# Fitting a minibinder to a DUF1811 protein

A surface that mixes oily and charged side chains poses an awkward chemical problem. A binder has to cover the hydrophobic parts without stripping water from polar groups and leaving them unpartnered. This site, on a DUF1811 domain-containing protein from Alicyclobacillaceae, set aromatic rings and leucines among arginines, lysines and glutamates.

Target sequence: MKPDKLLSEMSPEELKLEMERLKQRGLELFEAGDYEEAMVLRTRWYLAASYLMDPKTIEVGGEYFIEGEPGGVFAVSHLDGVMAHGTLSNKPGVPLAYPIAMLTKEPPVE

Starting minibinder, 94 residues: MTYRELLVMALAALSFQSQGYLEELLERPPSDGGSAEIRERIRREAERRLAEVLERGRRELSPEEAERLVREVERDIRARHRFLRRFYFGPGAQ

Predicted structure:
């Protein structure tokens, strides 16, 4: 059996279980001081969550805040699957991409 | 942790979503040394970007501008840590 199924190949039930696993493992890494890896697992959690969303809920040309990003407003230029492409207002000229589950209309609490 | 190490961490975090190598890690759960290789590639890219920032800073920034950049990076690092803590521990975490 292949142990490393892609997120894009997972059922909704498998995605939810993977998200629980990612949260638990990321917490362990955070407590151990491995913040880089904990950040990786957080982003993977959002990517998994994005596969549970309807991409049509994200408006091309819309403006959003990004979970976990300090400051700035993200302007969506286009979508590619579950990834939103665009630019942050505080980083002009830098093309960025985020899983759509990271896009929110509410400012992240700092 | 040294100032350079803080900058490397900040630049790695800021460039994470734009790195092609991260798609494989994000799609496949870490299982062995493969994730270590991807993390090392991220670190090398962050170090390369840090070198570019420092070289540009030496040529183009006044000491005042350089200090402002340092403060902004430090503020961003602290904010990212707070966001990360909140994600794993939930609302009210500090």
């Amino acid at each position: 059996m292949k142990p490393d199924k892609l997120l894009s190949e997972m059922s909704p039930e498998e995605l939810k279980l993977e998200m629980e696993r990612l949260k638990q493992r990321g917490l362990e890494l955070f407590e151990a001081g491995d913040y880089e890896e904990a950040m990786v697992l957080r982003t993977r959690w959002y990517l998994a969550a994005s596969y549970l969303m309807d991409p049509k809920t994200i408006e091309v040309g819309g403006e959003y805040f990004i979970e976990g990003e300090p400051g700035g407003v993200f302007a969506v230029s286009h979508l590619d699957g579950v990834m939103a492409h665009g630019t942050l207002s505080n980083k002009p000229g830098v093309p960025l991409a985020y899983p759509i589950a990271m896009l929110t209309k509410e400012p992240p609490v700092e | 942790m040294t100032y350079r190490e803080l900058l490397v961490m900040a630049l790695a975090a800021l460039s994470f979503q734009s790195q092609g190598y991260l798609e494989e890690l994000l799609e496949r759960p870490p299982s062995d040394g493969g994730s270590a290789e991807i993390r090392e590639r991220i670190r090398r890219e962050a170090e390369r970007r840090l070198a570019e920032v420092l070289e540009r800073g030496r040529r183009e920034l006044s000491p005042e501008e350089a200090e402002r950049l340092v403060r902004e990076v430090e503020r961003d690092i602290r904010a990212r840590h707070r966001f990360l803590r909140r994600f794993y521990f939930g609302p009210g975490a500090q």

The binder's third helix initially lay against target Phe30, Tyr35, Arg42 and Pro70, while its first helix reached target Thr43, Arg44 and Leu7. A script chose the swaps, making each variant from the best design so far. Every structure and binding effect here was computed by a structure prediction model, and none was measured.

## 1. Positions 87 and 88

The binder's phenylalanine 87 went to valine and its tyrosine 88 to tryptophan. Phe87 had rested against target Lys23, Arg42, Trp45 and Tyr46. Tyr88 had touched target Gly26 and Leu27 and hydrogen-bonded to the backbone of Ala38 and Arg42.

The variant ranked far worse. It could not be placed reliably, so lost aromatic packing and crowding by tryptophan were only possible explanations.

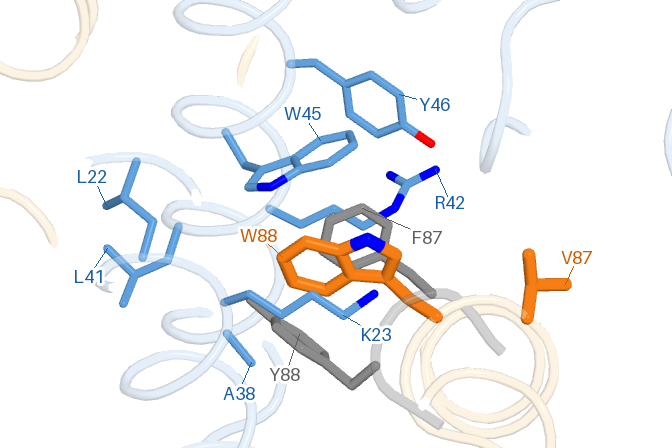
Phenylalanine 87 to valine and tyrosine 88 to tryptophan, with old side chains gray, new ones orange, and target residues including Lys23, Arg42 and Trp45 blue. Only one of the repeated predictions is pictured each time, with dashes for its possible hydrogen bonds; the text follows the consensus of the predictions, so the two can differ.

## 2. Positions 27 and 83

This variant changed glutamate 27 to lysine and phenylalanine 83 to leucine. Glu27 had hydrogen-bonded to target Tyr51 and the backbone of Leu7 and Ser8. Phe83 had covered the target loops around Pro70 and Pro108.

The calculation disfavored the pair. The binder shifted, Lys27 only grazed target Leu6, and Leu83 met target Met39, Arg42 and Gly68. Either the lost hydrogen bonds or the uncovered loops could have been responsible.

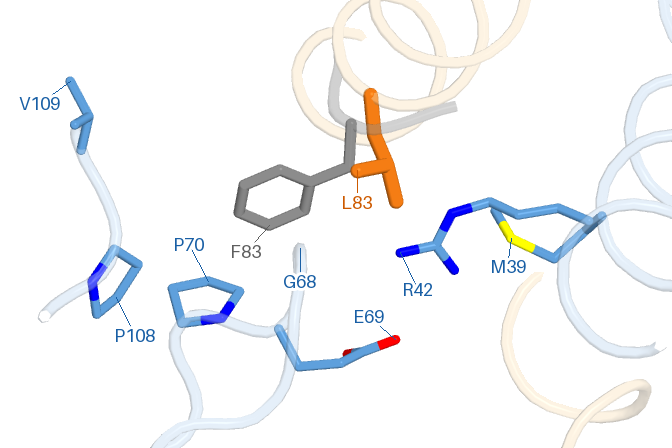
Phenylalanine 83 to leucine, with target Met39, Arg42, Pro70 and Pro108.

## 3. Positions 27 and 84

Glutamate 27 to leucine, beside target Leu7, came with leucine 84 to tryptophan. Leu84 had nestled among target Phe30, Tyr35, Ala38, Met39 and Arg42.

The swaps were predicted to impair binding severely, and no dependable pose emerged. Tryptophan may have been too large for that enclosed spot, though its effect was not isolated.

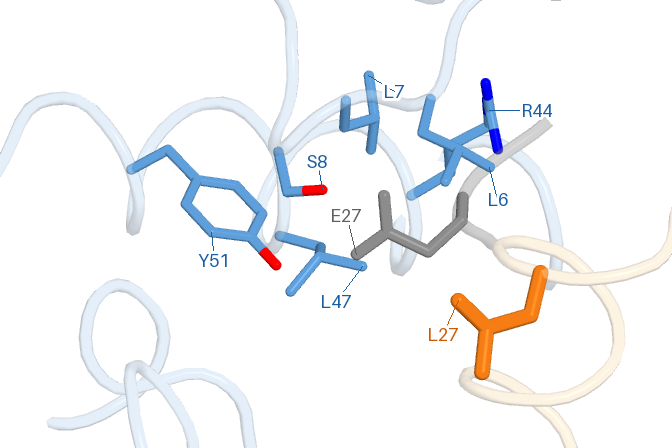
Glutamate 27 to leucine, overlaid on the earlier pose beside target Leu7, Ser8 and Tyr51.

## 4. Positions 27 and 30

Next came glutamate 27 to asparagine and proline 30 to alanine. Glu27 had bonded to target Leu7, Ser8 and Tyr51, and the loop residue Pro30 had leaned on target Leu41.

The ranking hardly moved. Asn27 kept the bonds to target Leu7 and Ser8, suggesting that a neutral amide could stand in for the acid. Ala30 made only glancing contacts.

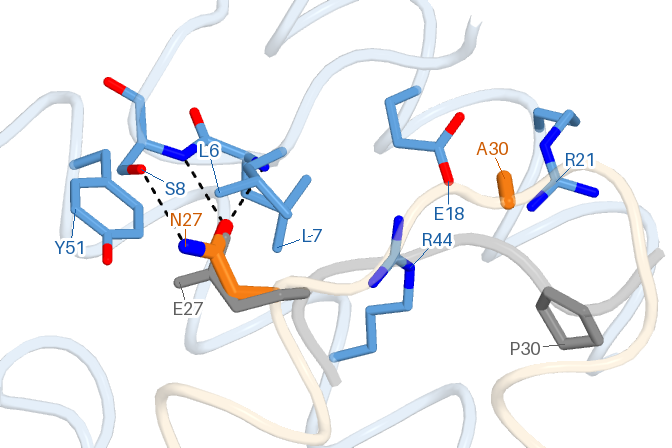
Glutamate 27 to asparagine and proline 30 to alanine, with target Leu7, Ser8 and Arg44.

## 5. Positions 81 and 83

Histidine 81 went to phenylalanine and phenylalanine 83 to histidine. His81 had touched target Phe30 and Tyr35, while Phe83 had lain across target Gly68, Glu69 and Pro70.

The calculation had no clear preference. Phe81 kept the same aromatic neighbors, and His83 hydrogen-bonded to target Arg42, Glu67 and Gly68. Those bonds may have offset lost packing and the loss of hydrogen bonds elsewhere.

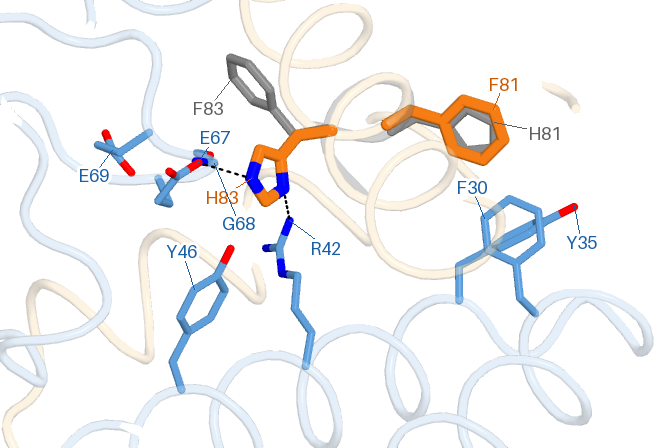
Histidine 81 to phenylalanine and phenylalanine 83 to histidine, with target Phe30, Tyr35, Arg42 and Glu67.

## 6. Positions 27 and 87

Glutamate 27 to methionine replaced a hydrogen-bonding partner of target Ser8, and phenylalanine 87 to valine replaced the ring against target Trp45 and Tyr46.

This combination was strongly disfavored, and its placement was uncertain. Both variants containing Val87 had now fallen sharply, which cast suspicion on that swap without isolating it.

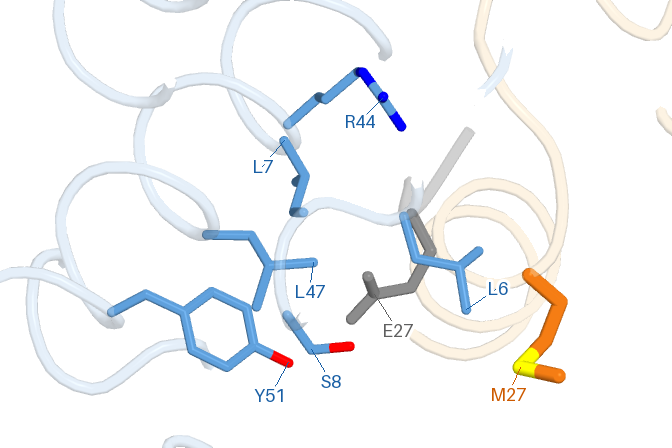
Glutamate 27 to methionine, overlaid on the earlier pose near target Leu7, Arg44 and Tyr51.

## 7. Positions 26 and 87

Leucine 26 to glutamine was paired with phenylalanine 87 to tyrosine. Leu26 had contacted target Thr43 and Arg44, and Phe87 had adjoined target Trp45.

The variant ranked worse, with no trustworthy pose to interpret. Both swaps added polar groups at packing positions, where shedding water may have been costly.

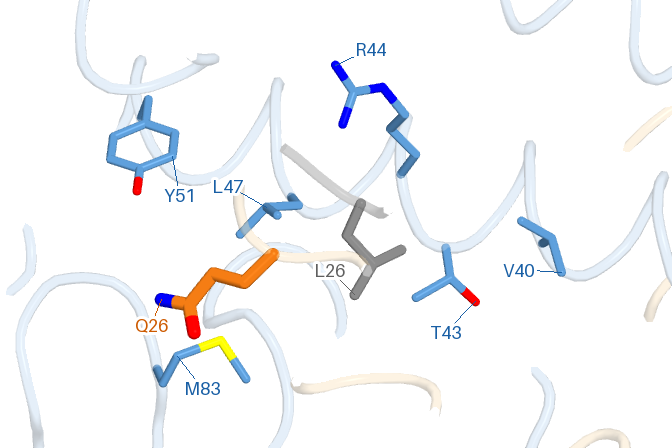
Leucine 26 to glutamine, with target Thr43, Arg44 and Leu47.

## 8. Positions 83 and 88

Here phenylalanine 83 changed to methionine and tyrosine 88 to tryptophan. The old rings had sat against target Pro70 and Gly26, respectively.

Predicted binding was greatly impaired, and the model settled on no convincing arrangement. As in variant 1, tryptophan might have overfilled its site, but again it had company.

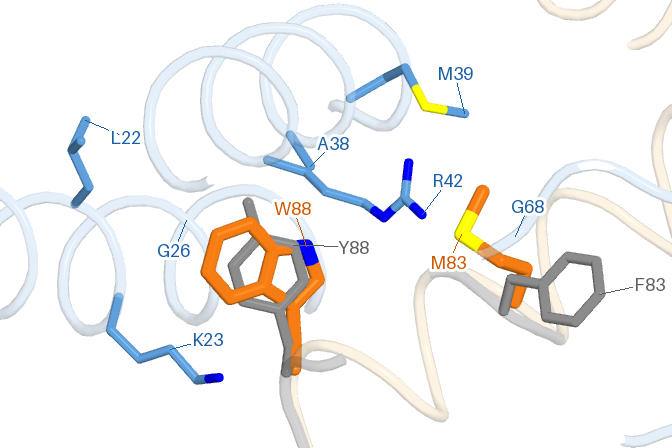
Phenylalanine 83 to methionine and tyrosine 88 to tryptophan, with target Gly26, Ala38, Arg42 and Gly68.

## 9. Position 88

A lone swap, tyrosine 88 to phenylalanine, removed the hydroxyl that had bonded to the target backbone at Ala38 and Arg42.

It ranked worse and left the pose in doubt. Those bonds plausibly helped to locate the starting binder, which remained the best design so far.

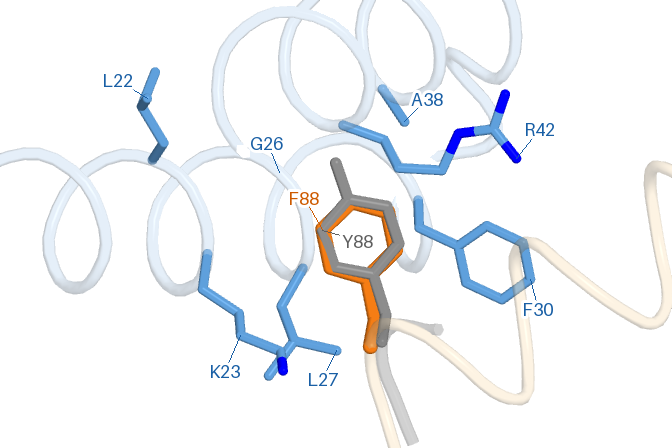
Tyrosine 88 to phenylalanine, with target Leu27, Ala38 and Arg42.

## 10. Positions 30 and 89

Proline 30 to valine accompanied phenylalanine 89 to leucine. Pro30 had touched target Leu41, and Phe89 had covered target Leu27, Phe30 and Glu31.

Predicted binding was essentially unchanged. Val30 found target Leu22 and Arg44, while Leu89 stayed on target Leu27 and Phe30. An aliphatic side chain apparently could do much of that ring's work.

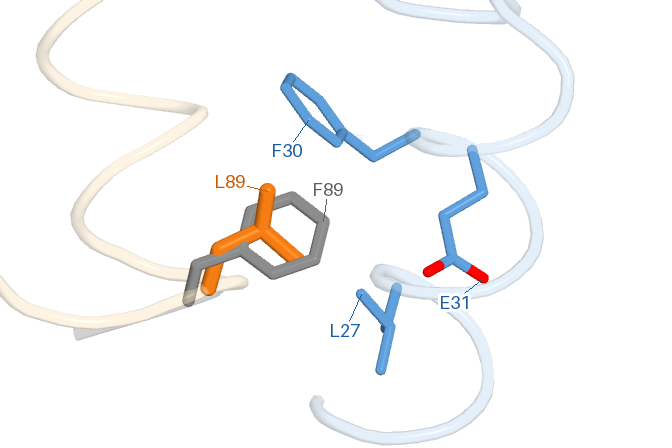
Phenylalanine 89 to leucine, with target Leu27, Phe30 and Glu31.

## 11. Positions 8 and 88

Valine 8 to threonine was combined with tyrosine 88 to phenylalanine. Val8, in the first helix, had made no lasting contact, whereas Tyr88 had bonded to target Ala38 and Arg42.

The calculation strongly favored this variant, and it became the best design so far. Phe88 occupied the same pocket, but the pose shifted. Binder Thr8 and Leu11 met target Lys91, binder Ala12 met target Val94, and binder Ser15 hydrogen-bonded to target Glu69. Binder Phe16 left target Val40 and Thr43.

Only Thr8 distinguished this from variant 9, so it made the difference when Phe88 was present. Threonine resembles valine in shape but is more polar, which perhaps suited a lysine neighbor. Both swaps were carried forward.

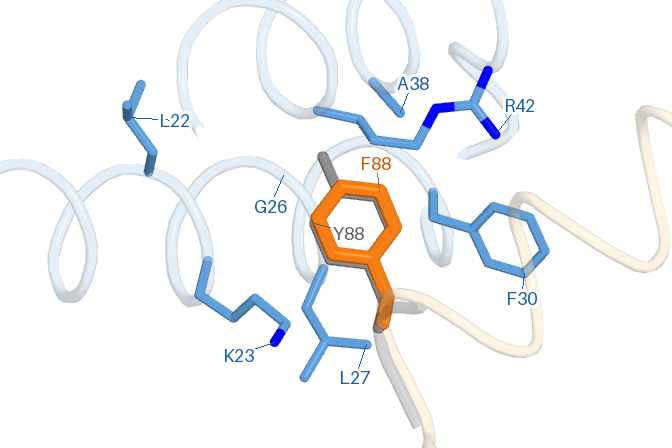
Tyrosine 88 to phenylalanine, with target Lys23, Gly26, Phe30 and Ala38.

## 12. Positions 23 and 79

Glutamate 23 went to aspartate and alanine 79 to proline. Glu23 had reached target Leu47 and Met83, and Ala79 had touched target Pro70.

The pair ranked far worse. Pro79 kept its neighbor, but Asp23 lost steady contact, and the binder shifted, breaking serine hydrogen bonds to target Glu69. Aspartate's shorter reach or proline's disruption of a helix could have explained it.

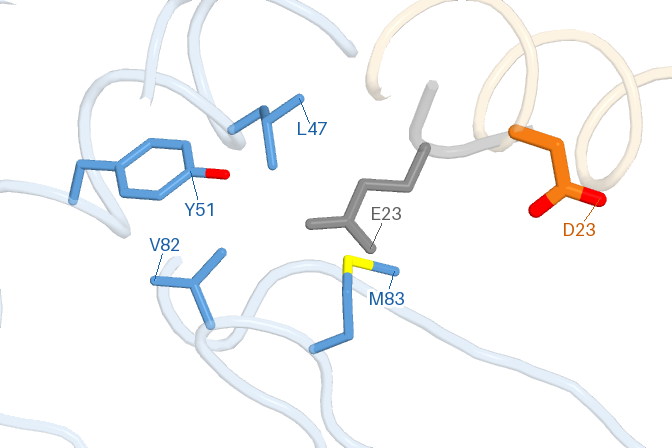
Glutamate 23 to aspartate, with target Leu47 and Met83.

## 13. Position 30

Proline 30 to alanine was now tried alone. In the current pose, Pro30 had rested on target Val40, Leu41 and Arg44.

The swap was predicted to impair binding sharply. Ala30 held no contact, and the first helix lost packing against target Lys91 and Val94. Alanine had been tolerated in variant 4, so proline's rigidity and packing may have mattered more in the newer arrangement.

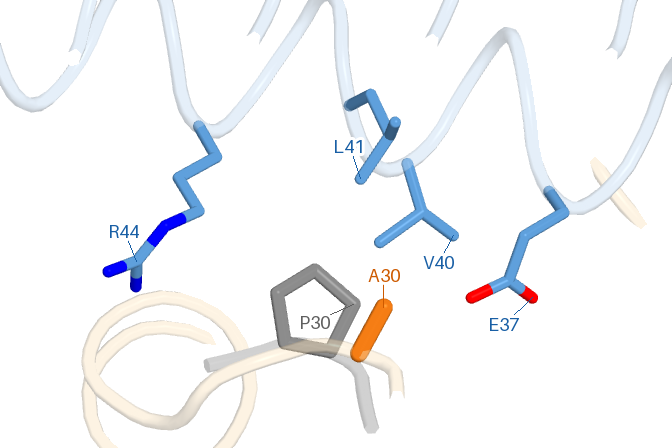
Proline 30 to alanine, with target Val40, Leu41 and Arg44.

## 14. Positions 27 and 30

This variant changed glutamate 27 to lysine and proline 30 to glutamate. Glu27 had bonded to target Leu7, Ser8 and Tyr51, while Pro30 had lain against target Arg44.

It was heavily disfavored. Glu30 formed a salt bridge with target Arg21, but Lys27 merely brushed the target, and contacts with target Lys91 and Val94 disappeared. The new ion pair apparently could not make up for the displaced helix.

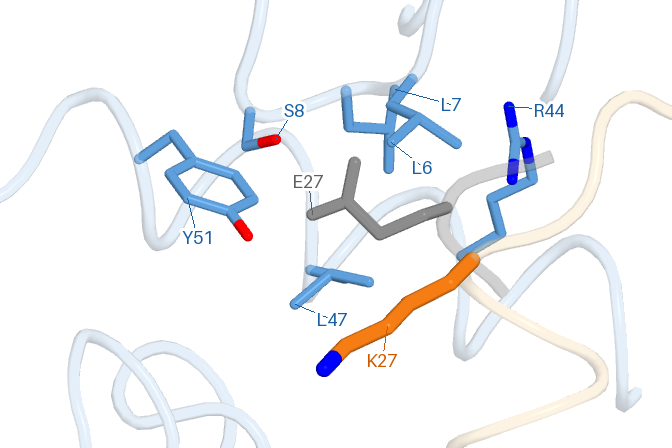
Glutamate 27 to lysine, with target Leu6, Ser8 and Arg44.

## 15. Position 83

Phenylalanine 83 to serine put a small polar group where a ring had spanned target Pro70, Pro108 and their neighbors.

The variant ranked far worse. Ser83 hydrogen-bonded to target Arg42, but the loop packing vanished, as did several first-helix contacts. Given the earlier tolerance of histidine, a broad, flat side chain seemed useful here.

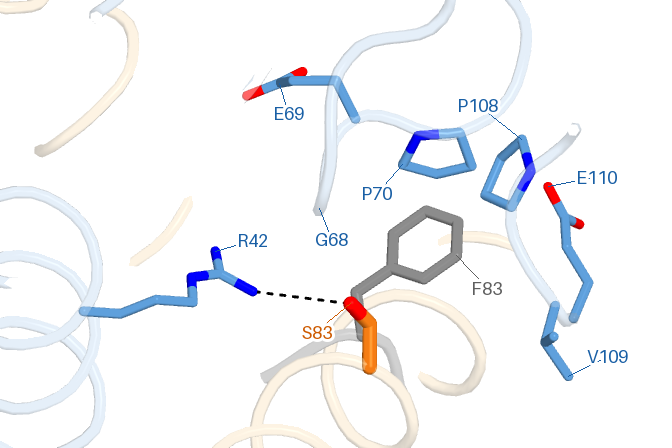
Phenylalanine 83 to serine, with target Arg42, Pro70 and Pro108.

## 16. Position 34

Glycine 34 to leucine added a side chain in the second helix, at a position without any persistent target contact.

The calculation disfavored it by a wide margin. Leu34 reached target Val40, but the binder moved and its Ser18 lost a hydrogen bond to target Glu69. Making room for leucine may have disturbed the wider fit.

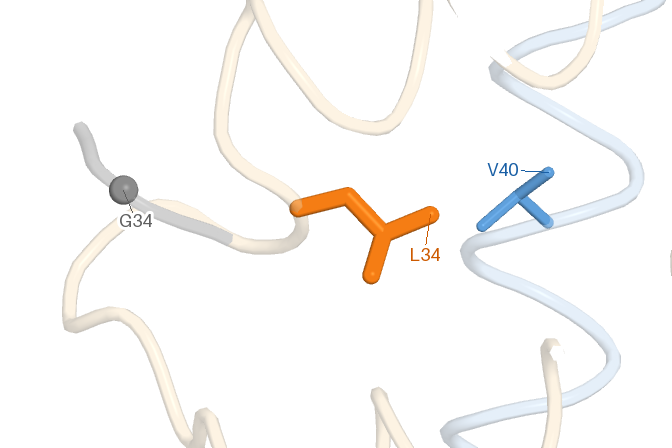
Glycine 34 to leucine beside target Val40, with the old binder overlaid on the new pose.

## 17. Position 18

Serine 18 to leucine exchanged a first-helix hydroxyl, hydrogen-bonded to target Glu69, for a branched hydrocarbon.

This was predicted to improve binding, and it was kept in the best design so far. Leu18 lay against target Thr43, Glu69 and Tyr98. Binder Gln17 gained a hydrogen bond to target Glu36, although binder Leu26 left target Thr43. The extra buried surface probably outweighed a polar bond that water could replace.

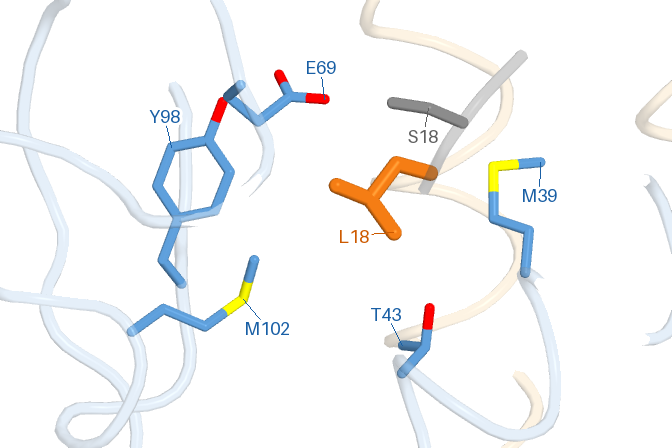
Serine 18 to leucine, with target Thr43, Glu69 and Tyr98.

## 18. Positions 27 and 80

Glutamate 27 to arginine came with arginine 80 to lysine. By now Glu27 only skimmed target Leu6. Arg80 had formed a salt bridge with target Glu69, touched Pro70 and sat near the like-charged Lys91.

The variant ranked about level and was not kept. Arg27 found no steady partner, and Lys80 retained only target Pro70. Losing an attraction and a repulsion together may have evened out.

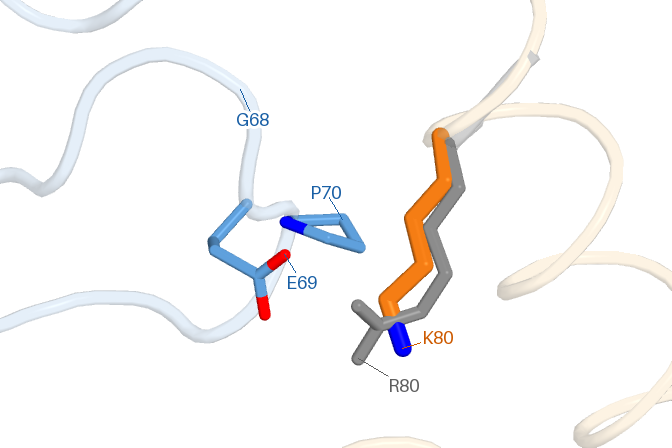
Arginine 80 to lysine, with target Gly68, Glu69 and Pro70.

## 19. Positions 80 and 86

Arginine 80 to lysine was paired with arginine 86 to valine. Arg80 had bridged to target Glu69, while Arg86 had no consistent contact.

The calculation neither favored nor disfavored the pair, and it was set aside. Lys80 again stayed on target Pro70, and Val86 scarcely reached target Val109 and Glu110. Neither arginine appeared essential.

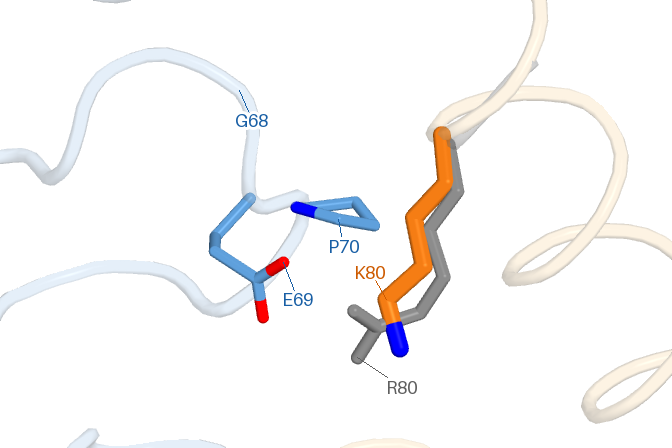
Arginine 80 to lysine, beside target Glu69 and Pro70.

## What this target wants from a binder

The best design overall was variant 17, carrying valine 8 to threonine, serine 18 to leucine and tyrosine 88 to phenylalanine. It ranked far better than the start, with a confidently predicted interface.

Final sequence: MTYRELLTMALAALSFQLQGYLEELLERPPSDGGSAEIRERIRREAERRLAEVLERGRRELSPEEAERLVREVERDIRARHRFLRRFFFGPGAQ

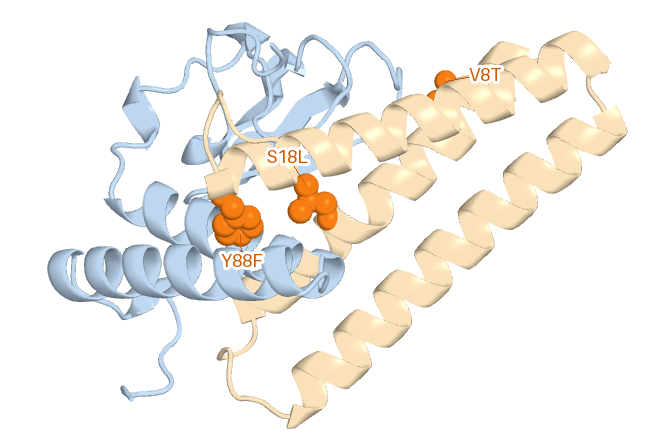
The final complex, with the target pale blue, the binder pale orange and side chains that differ from the start as orange spheres.

The predictions favored a hydrophobic face on the binder's third helix. Leu84, Phe87 and Phe88 covered the target helices around Phe30 and Arg42, while a ring at binder position 83 covered the loop around target Pro70. Phe88 was favored only alongside Thr8.

On the first helix, they favored small, polar Thr8 beside target Lys91 and hydrophobic Leu18 against target Thr43 and Tyr98. Binder leucines 22, 25 and 26 extended that packing, and proline was preferred at position 30 once the pose had shifted. Binder positions 80, 81, 86 and 89 tolerated the paired swaps tried, and position 27 accepted asparagine early and arginine after it had largely disengaged.

The predictions argued against serine at binder position 83, leucine at 34 and alanine at 30 in the later pose. Less certainly, since they came in pairs, they disfavored tryptophan at 84 or 88, valine at 87 and proline at 79. A new salt bridge or hydrophobic contact was not enough when the first helix lost contacts in exchange.